# Design review: a minibinder against an Emmonsia crescens protein

The target is the aminoglycoside phosphotransferase domain-containing protein from Emmonsia crescens.

Target sequence: MPLAGPFKTIKEFHDWFSTWPQLRVLGSLKYPDPYREFLPDDGTIKFTHGDLHRENIMISSTSPPRVLAVIDWTHAGWYPDYWEYCKAMYTSDYAGEWRNIWIPKFLDQYAAVDAVFGIYVMAIGAV

Starting binder sequence: MEEIAKELKEAIELQQKAGKKLLDGIIKGDDVEEDDDYYYVKSGDFEFIYDKKTKNPIIVRIK

Predicted structure:
Amino acid sequence: MPLAGPFKTIKEFHDWFSTWPQLRVLGSLKYPDPYREFLPDDGTIKFTHGDLHRENIMISSTSPPRVLAVIDWTHAGWYPDYWEYCKAMYTSDYAGEWRNIWIPKFLDQYAAVDAVFGIYVMAIGAV
Amino acid sequence: MEEIAKELKEAIELQQKAGKKLLDGIIKGDDVEEDDDYYYVKSGDFEFIYDKKTKNPIIVRIK
Repeated sequence: MPLAGPFKTIKEFHDWFSTWPQLRVLGSLKYPDPYREFLPDDGTIKFTHGDLHRENIMISSTSPPRVLAVIDWTHAGWYPDYWEYCKAMYTSDYAGEWRNIWIPKFLDQYAAVDAVFGIYVMAIGAV
Repeated sequence: MEEIAKELKEAIELQQKAGKKLLDGIIKGDDVEEDDDYYYVKSGDFEFIYDKKTKNPIIVRIK
């Protein structure tokens, strides 16, 4: 993730975060971002693991199975409240059980942000 | 099935508690600048501003 911040507001973060598609493709900011409005400036900040894919969650082989550990906190930090959900959805297999069954059961869902999140993260390249 | 989902949700709740304790420890550390409204914190891999009025961090990045 490129060096930036700290940001004093979520809006400042979103203004920076949303610059990346044009910077990557055009080298400058030429047009209004048509997706910017999907990034909610009124949310909260939460401590975030940032890499919750199933390989980072250790499950026992017992019956019933148990959660043993959550590992690999190298992406952890304080991010907008949608970040945990959207990042987990972005890194998961689109048709897979983890994305479509498990993530919605334990993370709050942010469908509007999820619809545009991949555009920004892909442009940054830090996933 | 339902037991794993419950345990995962409990793990997320524990994650939030751990984050609060970590934040409290960082703002009490020696490398903290402050003004009337904010703490300005650079500690290892974390950089953030803590808003004293809301008692929440303002967005940060990890290097």

All structures and binding effects described here are computed predictions, not measurements.

## The binder's tail and the helix face

The first trial makes I62V in the binder's terminal loop, where Ile62 only grazes target Ala76, Gly77 and Tyr79. The predicted consequence is preserved binding. Val62 has no lasting contact with the target, and binder Phe46 loses its packing against target Trp78. The extra methyl group of isoleucine seems to contribute little at this edge, and the starting design remains the current lead.

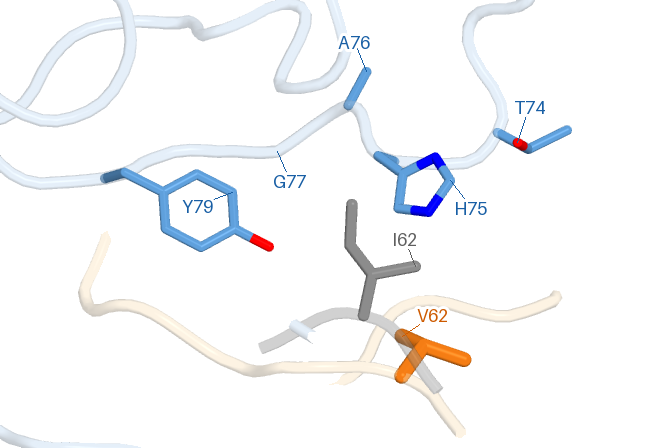
I62V beside target Ala76, Gly77 and Tyr79, with the old side chain in gray, the new one in orange and target residues in blue. Each close-up shows one of several predicted models, with close polar atoms joined by dashes; only those that persist from model to model count as bonds in the text.

The next substitution, L8H, falls on the binder's helix, where Leu8 rests against target Ile57, Val67 and Phe106. Benchmarked against the current lead, the variant ranks far lower for predicted binding. It has no reliable placement on the target, so its contacts cannot be read. A polar, flat imidazole ring is probably a poor replacement for leucine among these hydrophobic side chains.

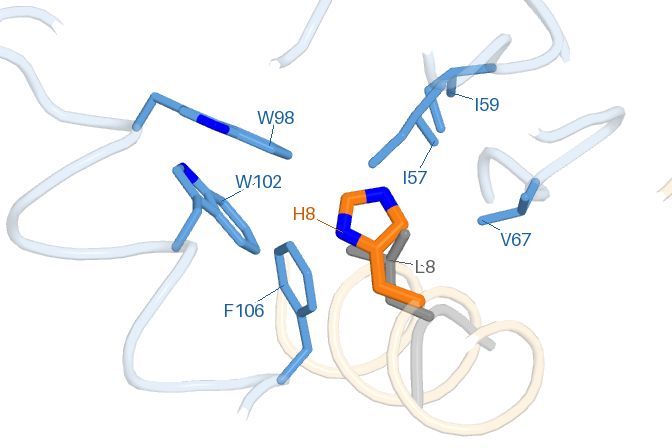
L8H among target Ile57, Val67, Trp98, Trp102 and Phe106.

L8R puts arginine in place of the same leucine, facing target Ile57, Val67 and Phe106. The variant's predicted affinity sinks far below that of the current lead. Again no convincing complex emerges. The likely cost is burying a charged group in a nonpolar pocket that cannot replace the water around it.

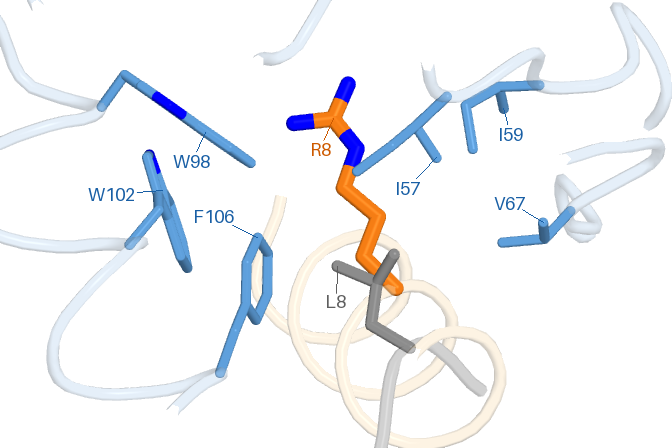
L8R with target Ile57, Ile59, Val67 and Phe106.

Farther along the helix, Q15N shortens binder Gln15, which lies against target Phe47 and Trp73 and hydrogen bonds to target Glu84 and the Phe47 backbone. On evaluation, this binder is expected to bind more weakly than the current lead. Its position on the target is uncertain. Asparagine keeps the amide but is one methylene shorter, so it may fail to reach the same partners.

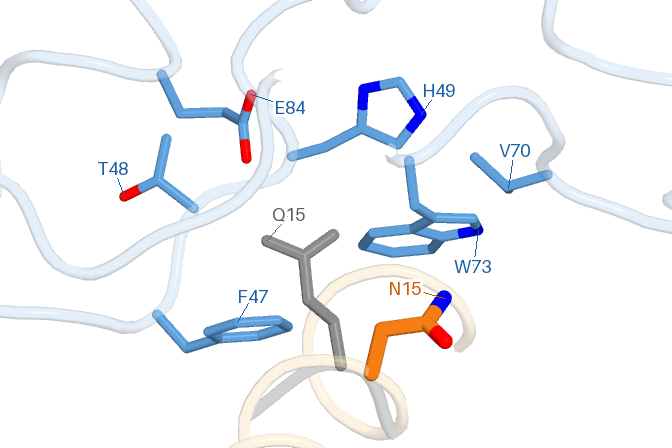
Q15N near target Phe47, Trp73 and Glu84.

## Where helix and sheet meet the target

E2K/K9L/F46L changes both the helix and the sheet. Binder Glu2 has no persistent partner, Lys9 leans on target Phe106, and Phe46, in the third strand, meets target Ala76, Gly77 and Trp78. The computed consequence is greatly weakened binding, with no dependable model of the complex. Losing the aromatic ring at position 46 could matter, as could the altered helix charges, but the trial does not separate them.

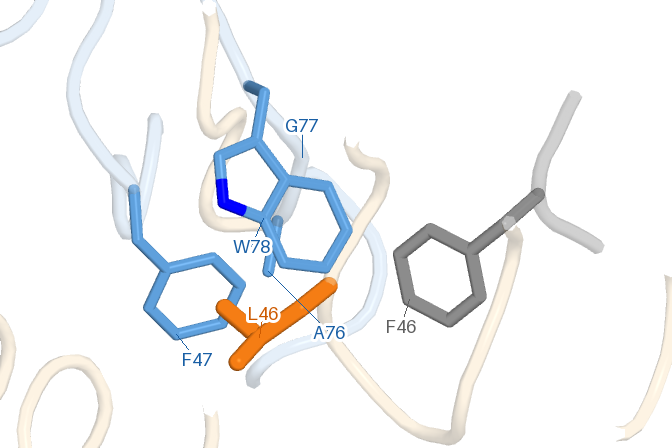
F46L near target Ala76, Gly77 and Trp78, with the variant laid onto the earlier design's pose.

Q15M/Q16H/L23I replaces both binder glutamines that hydrogen bond to the backbone of target Phe47, along with a leucine that touches target Trp78. Set against the current lead, the variant ranks about equally for predicted binding and is not carried forward. Met15 gives up the hydrogen bonds, including the one to target Glu84, and packs against target Phe47, Thr48, His49 and Trp73. His16 meets target Lys46, and Ile23 stays on target Trp78. Binder Ile12 and Leu22 lose contact with target Phe106 and Phe47, respectively. New packing may offset these losses. Read alongside Q15N, this suggests that reach matters more than the amide at position 15, though the accompanying substitutions blur the comparison.

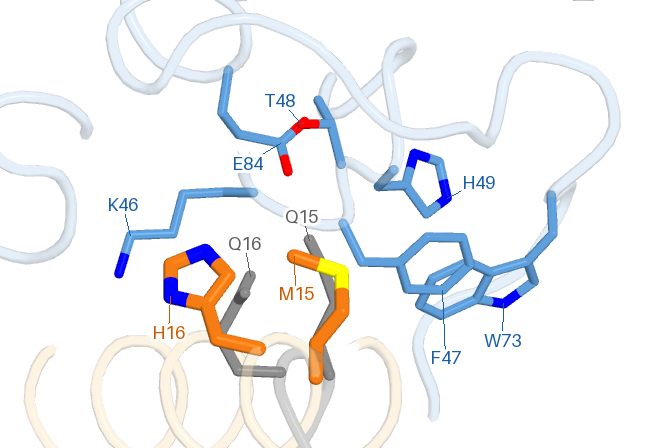
Q15M and Q16H with target Lys46, Phe47, Thr48, His49, Trp73 and Glu84.

In E2A/L22K/F48L, binder Glu2 again has no stable contact, Leu22 sits against target Phe47 and Trp78, and Phe48 brushes target Pro6 and Trp78. The variant's modelled affinity falls below that of the current lead, and its placement is unresolved. A charged lysine beside the target's aromatic rings is a plausible cause, although the other substitutions may contribute.

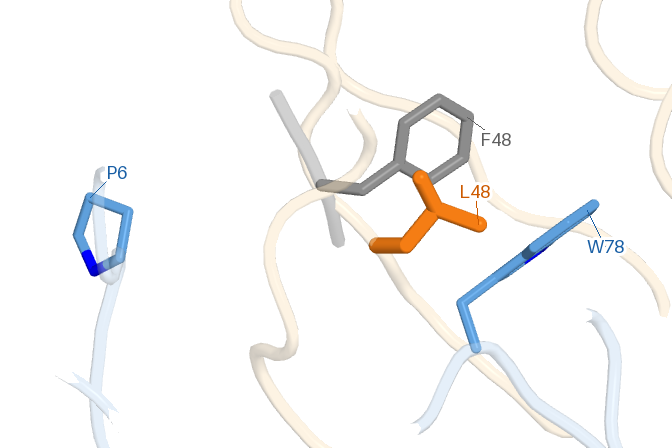
F48L beside target Pro6 and Trp78.

E7M removes a charge near the start of the helix. Binder Glu7 packs against target Arg66 and Val67, forming a salt bridge with the former and a hydrogen bond to the backbone of the latter. When evaluated, this binder is predicted to bind about as strongly as the current lead, which stays in place. Met7 keeps the packing without the polar bonds, and binder Arg61 picks up target Met1. The salt bridge therefore appears dispensable when a long side chain covers the same surface.

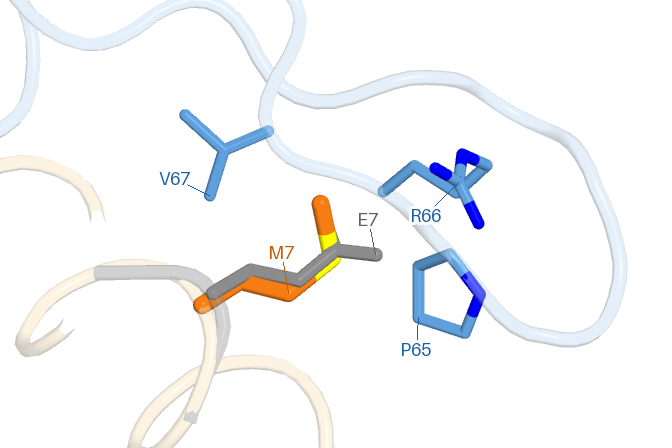
E7M against target Pro65, Arg66 and Val67.

G19Y adds a large ring to the helix where binder Gly19 lightly touches target Phe47 and Trp78. The predicted consequence is weakened binding. No trustworthy bound structure results, but glycine may be allowing a close approach that leaves too little room for tyrosine.

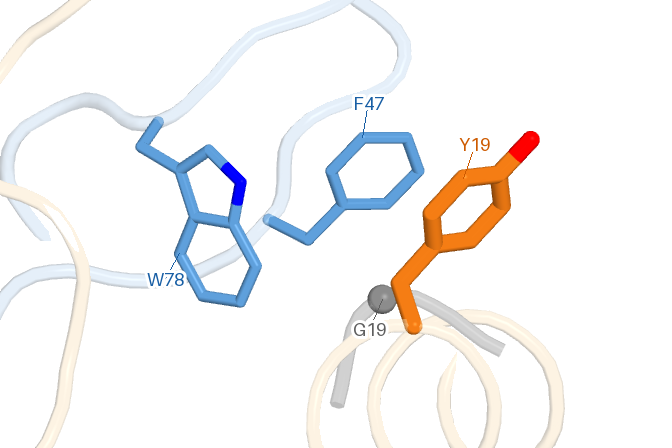
G19Y next to target Phe47 and Trp78.

## The fourth strand

P57A alters the binder's fourth strand, where Pro57 rests on target Ile45 and Trp78. Compared with the current lead, the variant ranks higher for predicted binding and replaces it. The binder shifts on the target, and Ala57 now packs against target Trp73. Binder Phe48 settles against target Phe47 and Trp73, while binder Phe46 trades target Trp78 for Val67. Binder Ile49 and Ile58 leave target Pro6 and Phe7, respectively.

Proline restricts the backbone and lacks an amide hydrogen, so alanine may let the strand adopt a more regular shape. The gain could owe more to the rearranged interface than to the alanine's own contact.

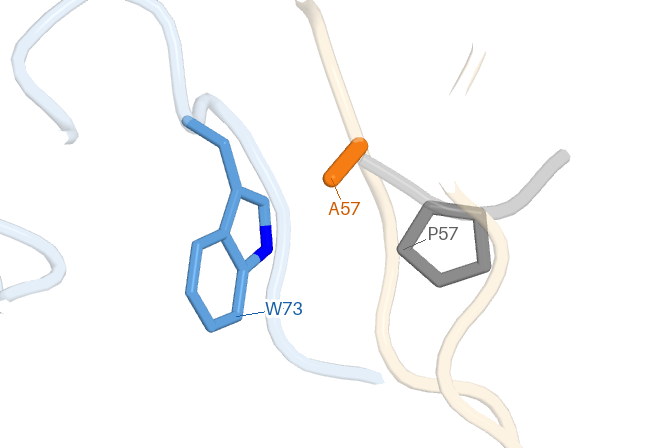
P57A beside target Trp73, with the old binder laid onto the new pose.

## The helix and its neighbouring sheet positions

With Ala57 in place, I12M changes a helix residue that touches target Phe106 and Leu107. The variant's predicted affinity rises above that of the current lead, and the substitution is kept. Met12 retains both partners and also reaches target Leu52. Its longer, unbranched side chain probably extends farther into this hydrophobic patch, and methionine generally suits a helix well.

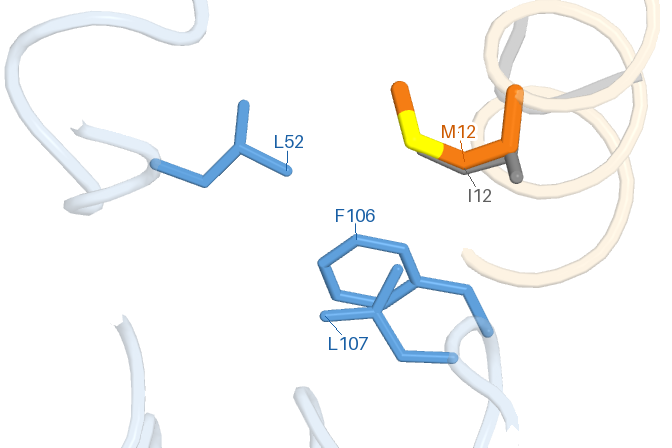
I12M with target Leu52, Phe106 and Leu107.

I4L moves the branch point of binder Ile4, which nestles among target Ile59, Pro65, Arg66, Val67 and Trp102. On evaluation, this binder is expected to bind more weakly than the current lead. Leu4 touches the same residues, so the contacts do not explain the decline.

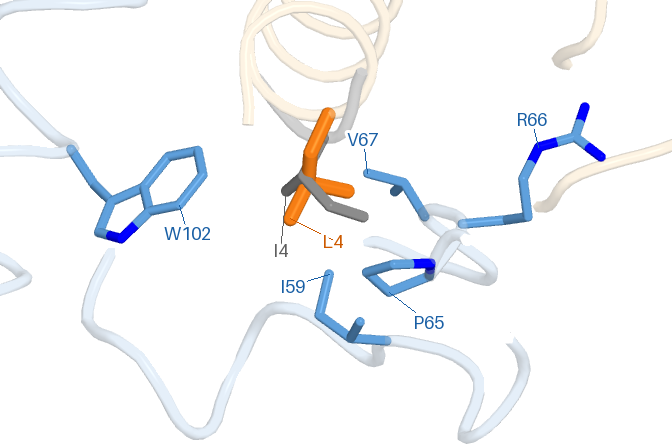
I4L among target Ile59, Pro65, Arg66, Val67 and Trp102.

L8M/G19F/F46Y revisits earlier positions. Binder Leu8 contacts target Ile57, Val67 and Phe106, Gly19 skims target Phe47 and Trp78, and Phe46 now lies on target Val67. The computed consequence is much weaker binding, without a credible bound arrangement. Phe19 may crowd the interface, as proposed for tyrosine there, but the loss cannot be assigned to any one substitution.

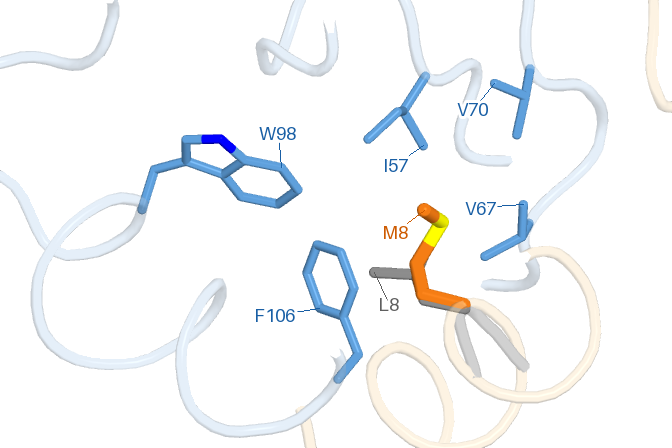
L8M with target Ile57, Val67, Val70, Trp98 and Phe106.

L8A trims the binder leucine between target Ile57, Val67 and Phe106 to a methyl side chain. Benchmarked against the current lead, the variant ranks lower for predicted binding. Ala8 reaches only target Phe106, and binder Ile4 loses target Arg66 and Val67. An underfilled pocket seems to loosen the neighbouring helical turn too. Together with histidine and arginine, alanine suggests that position 8 needs both bulk and nonpolar character.

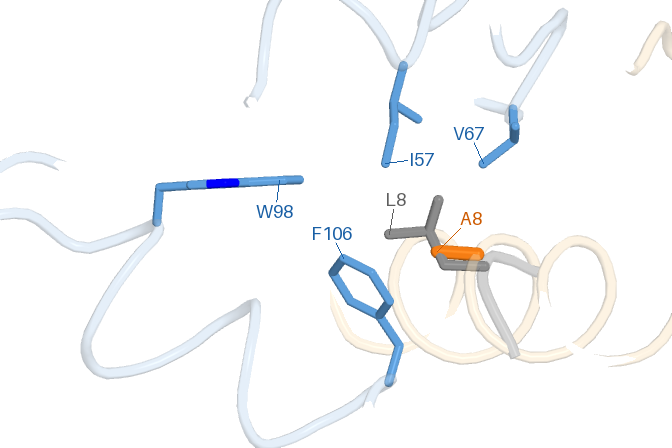
L8A facing target Ile57, Val67, Trp98 and Phe106.

I4L/K20Y/V41I again replaces binder Ile4, among target Ile59, Pro65, Arg66, Val67 and Trp102. Binder Lys20 in the helix and Val41 in the second strand have no regular contact with the target. The variant's modelled affinity climbs above that of the current lead, and all three substitutions carry forward. Leu4 keeps the same neighbours, Tyr20 lightly meets target Trp78, and Ile41 stays off the interface, while binder Leu22 loses target Phe47. Because I4L alone is unfavorable, the gain presumably comes from K20Y, V41I or the combination. An aromatic contact and better packing within the binder are both possible, and neither is isolated.

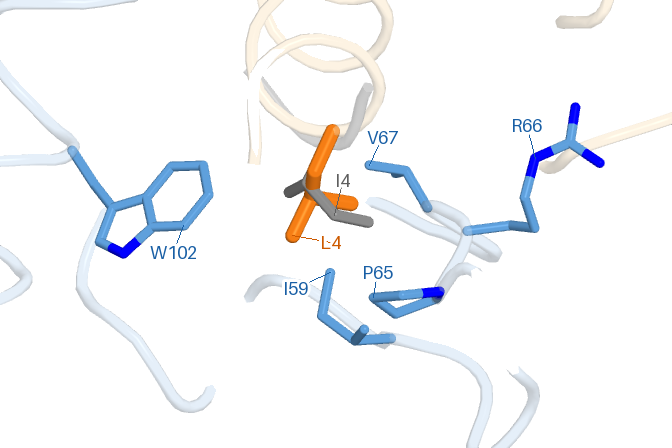
I4L, as part of I4L/K20Y/V41I, with target Ile59, Pro65, Arg66, Val67 and Trp102.

E7Q/A11P/V60I neutralizes binder Glu7, which forms a salt bridge with target Arg66 and a hydrogen bond to the target's Val67 backbone. Binder Ala11 just reaches target Val70, and Val60 grazes target Leu68 and Ala69. When evaluated, this binder is predicted to bind more strongly than the current lead and takes its place.

Gln7 keeps the hydrogen bond and packing at target Val67 but lets go of Arg66. Pro11 and Ile60 retain their predecessors' light contacts. Binder Glu2 and Lys6 now meet target Lys105, and Ala5 meets target Trp102, while binder Ile59 stops packing against target Val70. Proline often bends a helix and may tip the first turns toward the target here, though no substitution can be credited alone.

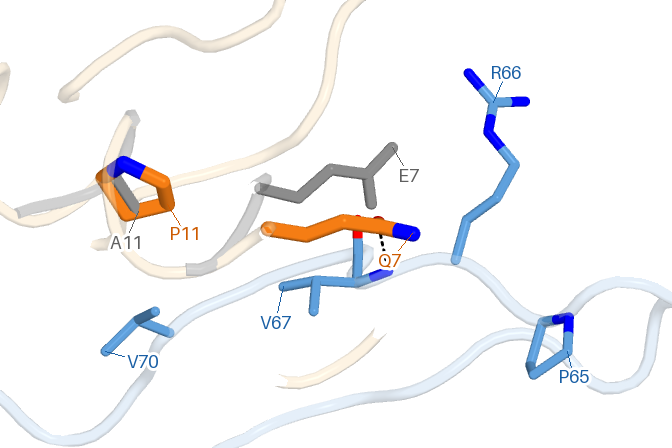
E7Q and A11P near target Pro65, Arg66, Val67 and Val70.

L8I/M12V/F46I introduces side chains that branch next to the backbone. Binder Leu8 by now touches target Ile57, Val67, Trp98, Trp102 and Phe106, Met12 contacts target Leu52, Phe106 and Leu107, and Phe46 rests on target Val67. The predicted consequence is sharply weakened binding, and the complex cannot be modelled with confidence. Such branching is less favorable in a helix, and valine lacks methionine's reach, but the loss of the Phe46 ring may also contribute.

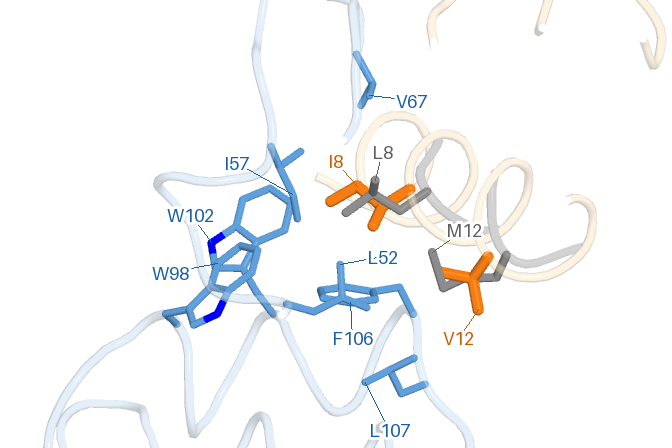
L8I and M12V with target Leu52, Ile57, Val67, Trp98, Trp102, Phe106 and Leu107.

## The whole interface

The best design overall carries I4L/E7Q/A11P/I12M/K20Y/V41I/P57A/V60I. It ranks far above the starting design for predicted binding, and its interface is modelled with confidence.

Final binder sequence: MEELAKQLKEPMELQQKAGYKLLDGIIKGDDVEEDDDYYYIKSGDFEFIYDKKTKNAIIIRIK

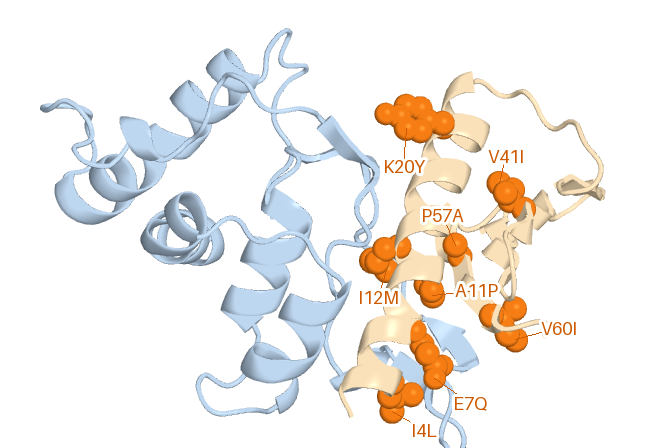
The final complex, with the target in pale blue, the binder in pale orange and the side chains that differ from the start as orange spheres.

The predictions favor a helix that fills the hydrophobic surface around target Ile57, Val67, Trp102 and Phe106. Leucine at binder position 8 is the clearest preference, since every variant replacing it fares worse. Methionine at 12 extends the packing to target Leu52. Position 4 holds a branched hydrophobic residue, with isoleucine preferred in the direct comparison even though the final design carries leucine.

Positions 7 and 15 appear to suit long side chains. Glutamines there hydrogen bond to the backbones of target Val67 and Phe47, respectively, although variants with methionine hold level, and position 7 needs no negative charge. Farther along the helix, binder Tyr20 and Leu23 cover target Trp78.

In the sheet, the predictions favor alanine over proline at 57, which joins binder Phe48 against target Trp73, while binder Phe46 covers target Val67. In the final model the fourth strand pairs with the target through backbone hydrogen bonds, from binder Ile59 to target Val70 and from binder Arg61 to target Leu68.

The predictions argue against polar, charged or very small residues at binder position 8, a shortened amide at 15 and a bulky ring at 19. Lysine at 22 and replacements for Phe46 or Phe48 also deserve caution, though that evidence comes only from combined substitutions.